# Editing a minibinder against a HicB family antitoxin

The target is a type II toxin-antitoxin system HicB family antitoxin from Deferribacterales, possibly a single domain of it.

Target sequence: MKLAYPCRIKLKNDAYRICFRDFKELRAESRSYEEALETAEEVLNNLLEIMLEEDEEPCSPSLPKTDEVLIPVRAEISGRIS

Starting binder: DEQDRRNIRAIRALFFDVAYQAAALDPEDFDDEAEAALLAALEAIRQRVESNPRFSPRVKRAARRIGRRLRRLIRRQRRKAERAQ

In silico complex, binder last:
Amino acid sequence: MKLAYPCRIKLKNDAYRICFRDFKELRAESRSYEEALETAEEVLNNLLEIMLEEDEEPCSPSLPKTDEVLIPVRAEISGRIS
Amino acid sequence: DEQDRRNIRAIRALFFDVAYQAAALDPEDFDDEAEAALLAALEAIRQRVESNPRFSPRVKRAARRIGRRLRRLIRRQRRKAERAQ
Repeated sequence: MKLAYPCRIKLKNDAYRICFRDFKELRAESRSYEEALETAEEVLNNLLEIMLEEDEEPCSPSLPKTDEVLIPVRAEISGRIS
Repeated sequence: DEQDRRNIRAIRALFFDVAYQAAALDPEDFDDEAEAALLAALEAIRQRVESNPRFSPRVKRAARRIGRRLRRLIRRQRRKAERAQ
């Protein structure tokens, strides 16, 4: 079972903008959808690692809405969360 | 304690605002000057936290750790931008 958090990726003003309902500080934008997915994964996993280093438990993932995609947590990080 | 956790979350948000700026750069704009400015912005946040006596040692340690991680992230993003050119 892979841990993942829902992310909204929308095209606005010629840029793909991402946000996570579970982590308000995670925002990004990219020129392409593929770059947005890569950036979303990078920033999510960096945030989770920071939270674990500070002994802060990340919230459980929200259930995804129709317009959201699931962004995976890397295996080495997910094993440290549960 | 609860105040340390609030402070760490607020500081983390400031650091990630810089990461957002890096992620928003087009590869052709991500040059040495842009990278230096982004890294300097991270260091400025860390130094403001370090120099503030109201923050506990725990909060100051967290700022140092977050700064190190996001510096590595920005350098990785720079390497990706270089390869896209």

All complexes here are computer models, and the binding outcomes drawn from them are predictions rather than measurements.

## Helix 3 and helix 1

Were the binder to take on R65A, predicted binding would weaken. In helix 3, binder Arg65 forms a salt bridge with target Glu54 and a hydrogen bond to the backbone of target Glu53. Alanine can do neither and only grazes Glu53, which probably explains the loss. The starting design remains the current lead.

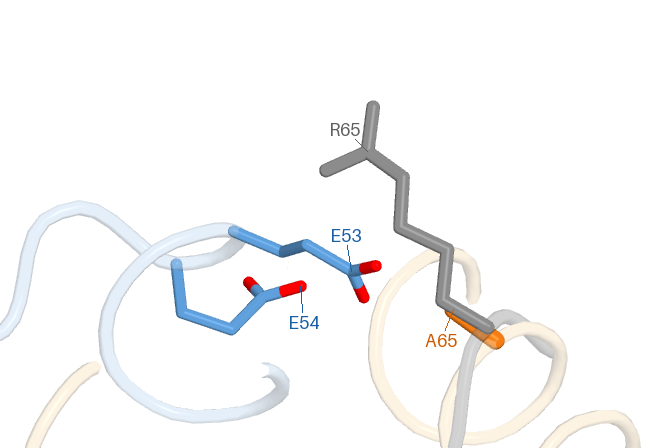
R65A beside target Glu53 and Glu54, with the old side chain gray, the new one orange and target residues blue. Each close-up shows one of several predicted models, with close polar atoms joined by dashes; only those that persist from model to model count as bonds in the text.

The edit A19V proves strongly favorable for modeled binding. Binder Ala19, in helix 1, has no lasting contact, while valine brushes target Val43. Binder Arg9 and Leu70 also gain packing against target Glu56 and Ile50, respectively. The larger nonpolar group may help seat both helices, since its own contact seems too light for such a gain. This design becomes the current lead.

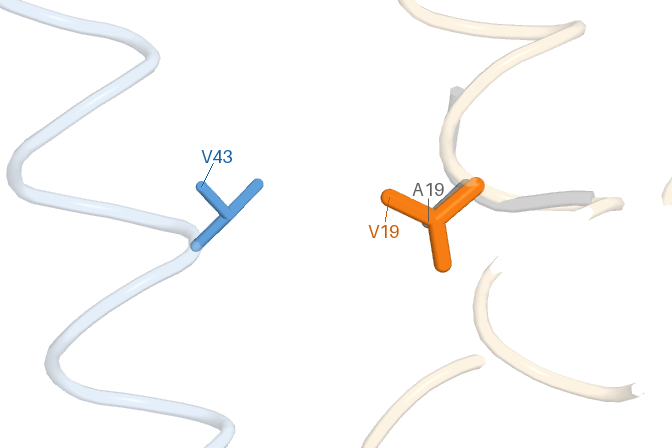
A19V beside target Val43.

With R5H on the binder, predicted binding is about level with the current lead. Binder Arg5, early in helix 1, hydrogen-bonds to the backbone of target Asp55; histidine merely skims target Glu54 and Asp55. The bond appears dispensable, and the edit is not kept.

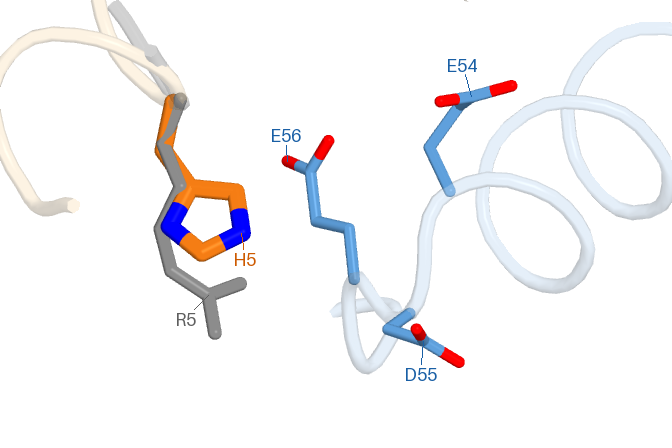
R5H near target Glu54, Asp55 and Glu56.

When R5K is introduced into the current lead, computed binding is essentially unchanged. Lysine keeps the positive charge but makes no persistent contact, again suggesting that binder Arg5 contributes little. The current lead stands.

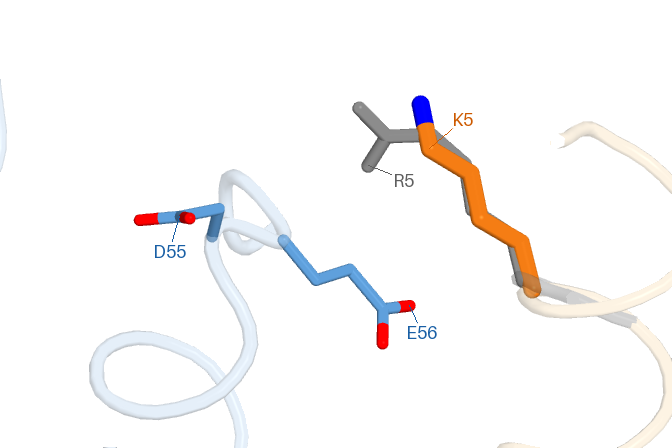
R5K near target Asp55 and Glu56.

The predicted effect of L73A is strongly negative. Binder Leu73, in helix 3, rests against target Glu42 and Asn46, whereas alanine hardly reaches Asn46. Binder Phe16 picks up contact with Asn46, and binder Lys80 loses its salt bridge to Glu42. Removing leucine's bulk plausibly leaves a gap against the target helix, and Leu73 stays.

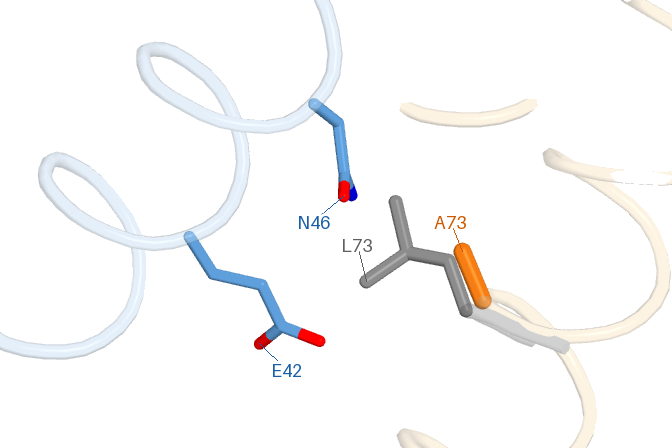
L73A beside target Glu42 and Asn46.

## The loop and the faces of both helices

Giving the binder D26H/K80R would leave predicted binding about the same. In the binder's loop, histidine stays against target Arg31 but replaces Asp26's salt bridge with a hydrogen bond. In helix 3, binder Arg80 preserves lysine's salt bridge to target Glu42. Both exchanges look tolerable, though neither is tested alone, and neither is kept.

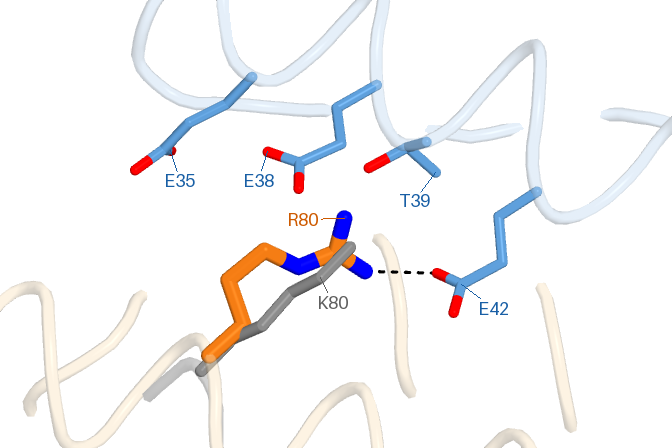
K80R near target Glu35, Glu38, Thr39 and Glu42.

The edit F16Y is unfavorable for modeled binding. Binder Phe16, in helix 1, nestles among target Glu25, Leu26, Leu47 and Ile50. Tyrosine keeps these neighbors and adds hydrogen bonds to target Asn46 and the Leu47 backbone. Elsewhere, binder Ala23 gains a backbone hydrogen bond with target Glu29, while binder Arg9 loses its salt bridge to target Glu56. That loss, or the cost of burying a hydroxyl in a largely nonpolar patch, may outweigh the new bonds. Phe16 stays.

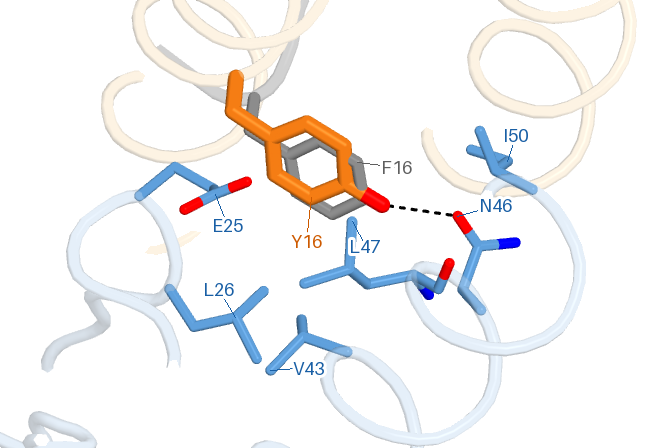
F16Y among target Glu25, Leu26, Val43, Asn46, Leu47 and Ile50.

With R69L on the binder, predicted binding falls far below the current lead. Binder Arg69, in helix 3, lies along target Asn46, Glu49 and Ile50 and forms salt bridges with target Glu49 and Glu53. Leucine retains packing against Glu49 and Ile50 but cannot pair with the acids, so nonpolar contact alone seems insufficient. The edit is dropped.

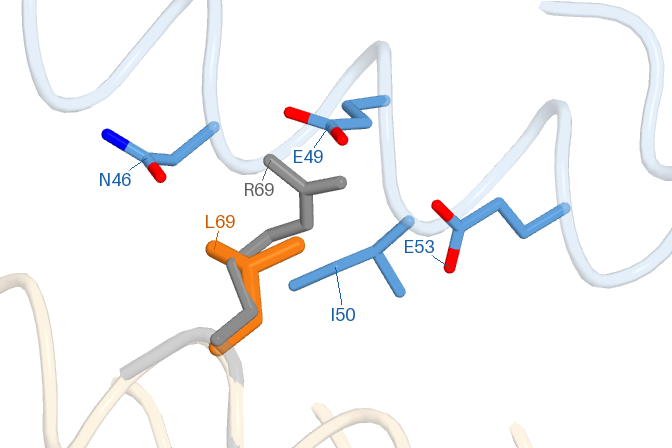
R69L beside target Asn46, Glu49, Ile50 and Glu53.

When R69E is introduced, computed binding is greatly weakened. Glutamate still meets target Ile50 but loses the salt bridges and brings a negative charge close to target Glu53. Repulsion may contribute, though the leucine result suggests that losing arginine is costly enough. Arg69 stays.

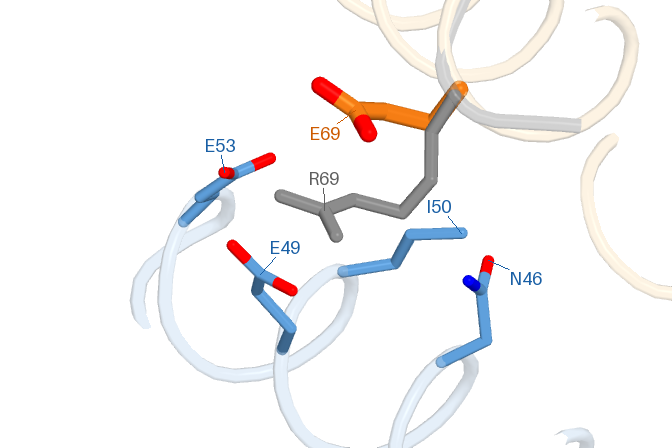
R69E beside target Asn46, Glu49, Ile50 and Glu53.

The effect of I66V on predicted binding is strongly negative. At this helix 3 position, both isoleucine and the slightly smaller valine contact target Ile50. However, binder Arg9 and Arg12 lose packing against target Glu56 and Ile50, respectively. A wider shift may be responsible, as the local contacts do not explain so large a drop. The current lead keeps Ile66.

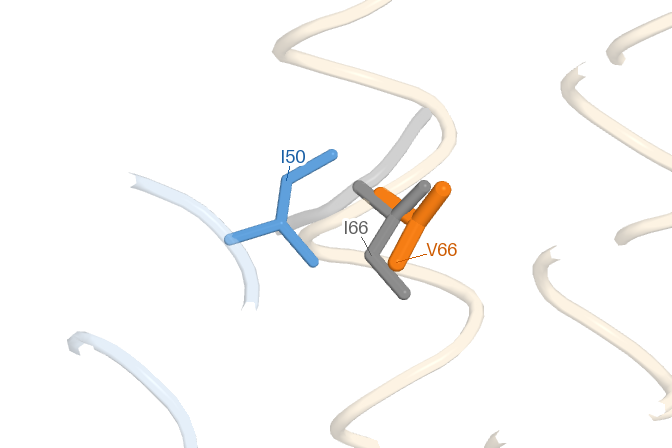
I66V beside target Ile50.

## The ends of the helices

Were the binder to adopt R5M/Q77F, predicted binding would improve. Binder Met5 trades arginine's bond to the target Asp55 backbone for packing against target Glu56. Late in helix 3, binder Gln77 only grazes target Glu42, while phenylalanine lightly touches target Thr39, Glu42 and Val43. Binder Leu73 loses its packing and Lys80 its salt bridge with Glu42. Added nonpolar surface may help, but neither edit can be credited alone. Both enter the current lead.

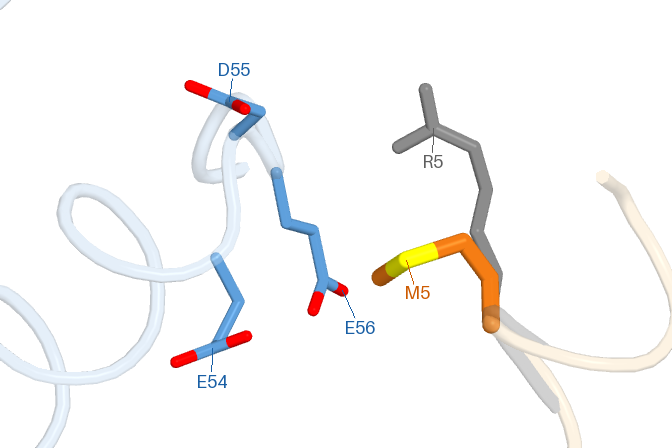
R5M near target Glu54, Asp55 and Glu56.

The edit A23T is favorable for modeled binding. Near the end of helix 1, binder Ala23 sits against target Ala28. Threonine keeps that contact, reaches target Thr39 and hydrogen-bonds to the backbone of target Glu29. With both a methyl and a hydroxyl, it seems suited to a spot where a target strand meets a helix. It is carried forward.

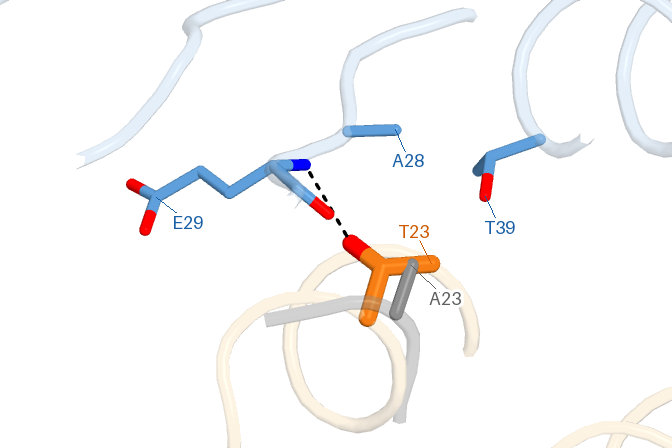
A23T among target Ala28, Glu29 and Thr39.

## Along the target's helix and strand

With I66V on this updated binder, predicted binding is about level with the current lead. Either side chain contacts target Ile50, and this time no contacts are lost elsewhere. The cost of shortening this residue apparently depends on the surrounding sequence. Ile66 is retained.

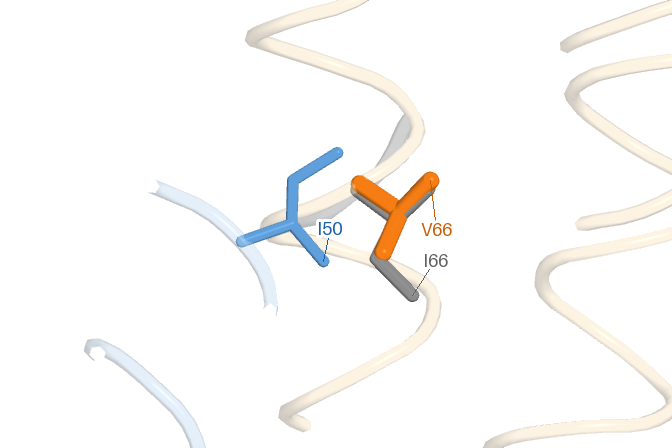
I66V beside target Ile50.

When F16L is introduced into the current lead, computed binding is essentially unchanged. Binder Leu16 holds on to target Glu25 and Leu26 but gives up Leu47 and Ile50. A smaller nonpolar group may be easier to accommodate than a hydroxyl, although tyrosine was tested in an earlier lead. Phe16 remains.

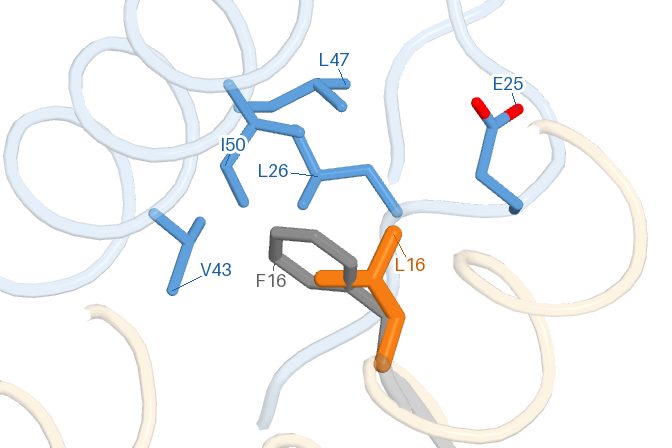
F16L near target Glu25, Leu26, Val43, Leu47 and Ile50.

The predicted effect of Y20N is neutral. Binder Tyr20, in helix 1, covers target strand residues Arg27, Ala28 and Glu29 and hydrogen-bonds to Glu29. Asparagine still touches Arg27 and bonds to the backbones of target Glu25 and Arg27, while binder Asp17 loses its salt bridge with Arg27. The gains and losses may cancel, and the edit is not kept.

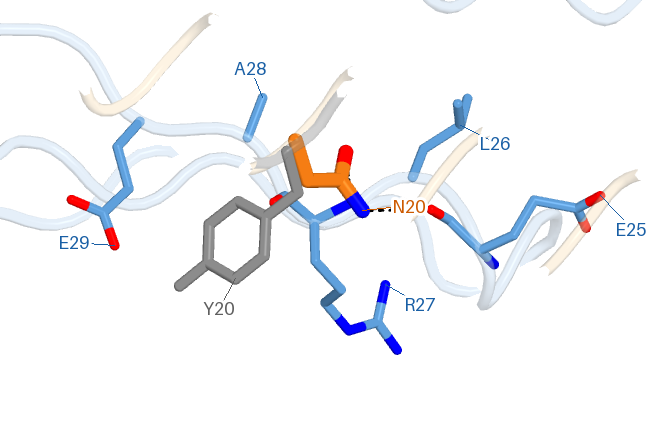
Y20N alongside target Glu25 through Glu29.

Were the binder to take on L70M, little change in binding would be expected. Binder Leu70, in helix 3, leans on target Ile50; the more flexible methionine only skims target Asn46 and Ile50. Binder Leu73 regains contact with target Glu42, perhaps compensating. Leu70 stays.

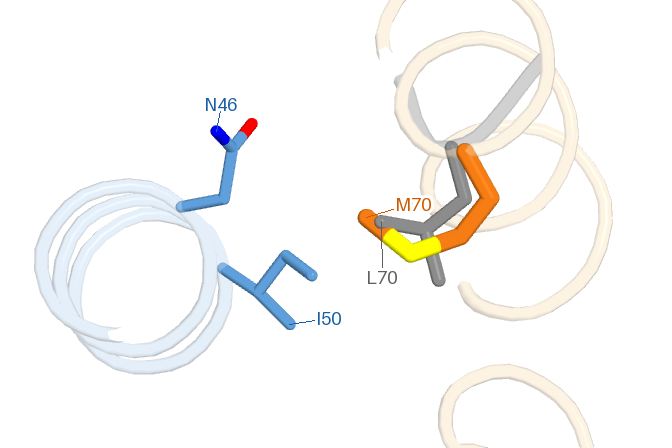
L70M near target Asn46 and Ile50.

The edit R76H is neutral for modeled binding. In helix 3, histidine stays against target Glu42 but replaces binder Arg76's salt bridge with a hydrogen bond. Binder Lys80 regains its bridge to Glu42, possibly filling in, while binder Asp26 loses its bridge to target Arg31. The current lead is unchanged.

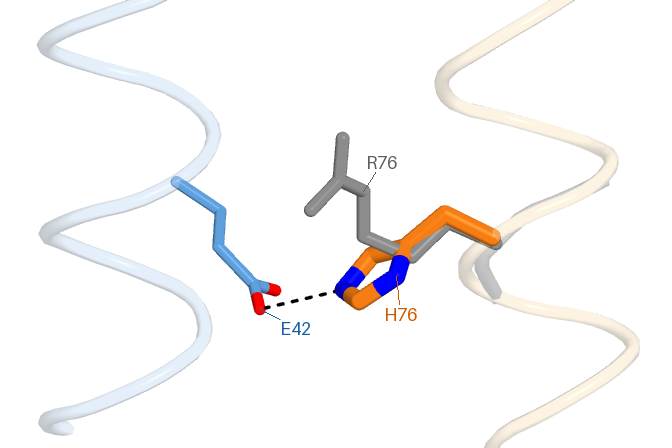
R76H beside target Glu42.

## The whole interface

The best design carries R5M/A19V/A23T/Q77F and is predicted to bind far better than the start, with a confidently modeled interface.

Final binder: DEQDMRNIRAIRALFFDVVYQATALDPEDFDDEAEAALLAALEAIRQRVESNPRFSPRVKRAARRIGRRLRRLIRRFRRKAERAQ

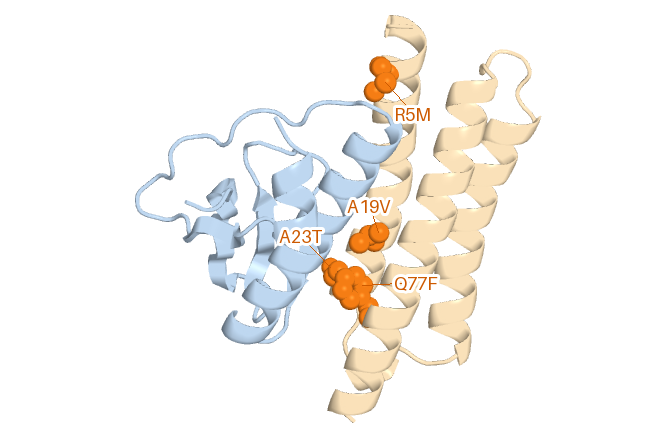
The final complex, with the target pale blue, the binder pale orange and side chains that differ from the start as orange spheres.

The predictions favor a binder that combines positive charge with close nonpolar packing. On helix 3, they favor arginine at 65 and 69, facing target Glu49, Glu53 and Glu54, and leucine's bulk at 73 beside target Asn46. Binder Ile66 and Leu70 cover target Ile50. Binder Arg9 and Arg12 also pair with target acids, though neither is tested by an edit.

On helix 1, the models prefer a nonpolar residue at 16, valine over alanine at 19, and threonine at 23 to reach the target strand's backbone. Binder Met5 and Phe77 are supported only as a pair, while binder positions 20, 26, 70, 76 and 80 tolerate the replacements tried.

The predictions argue against removing the binder's positive charge at 65 or 69, trimming 73 to alanine, or placing tyrosine at 16. They also counsel caution in shortening Ile66, which is tolerated in one sequence and very costly in another.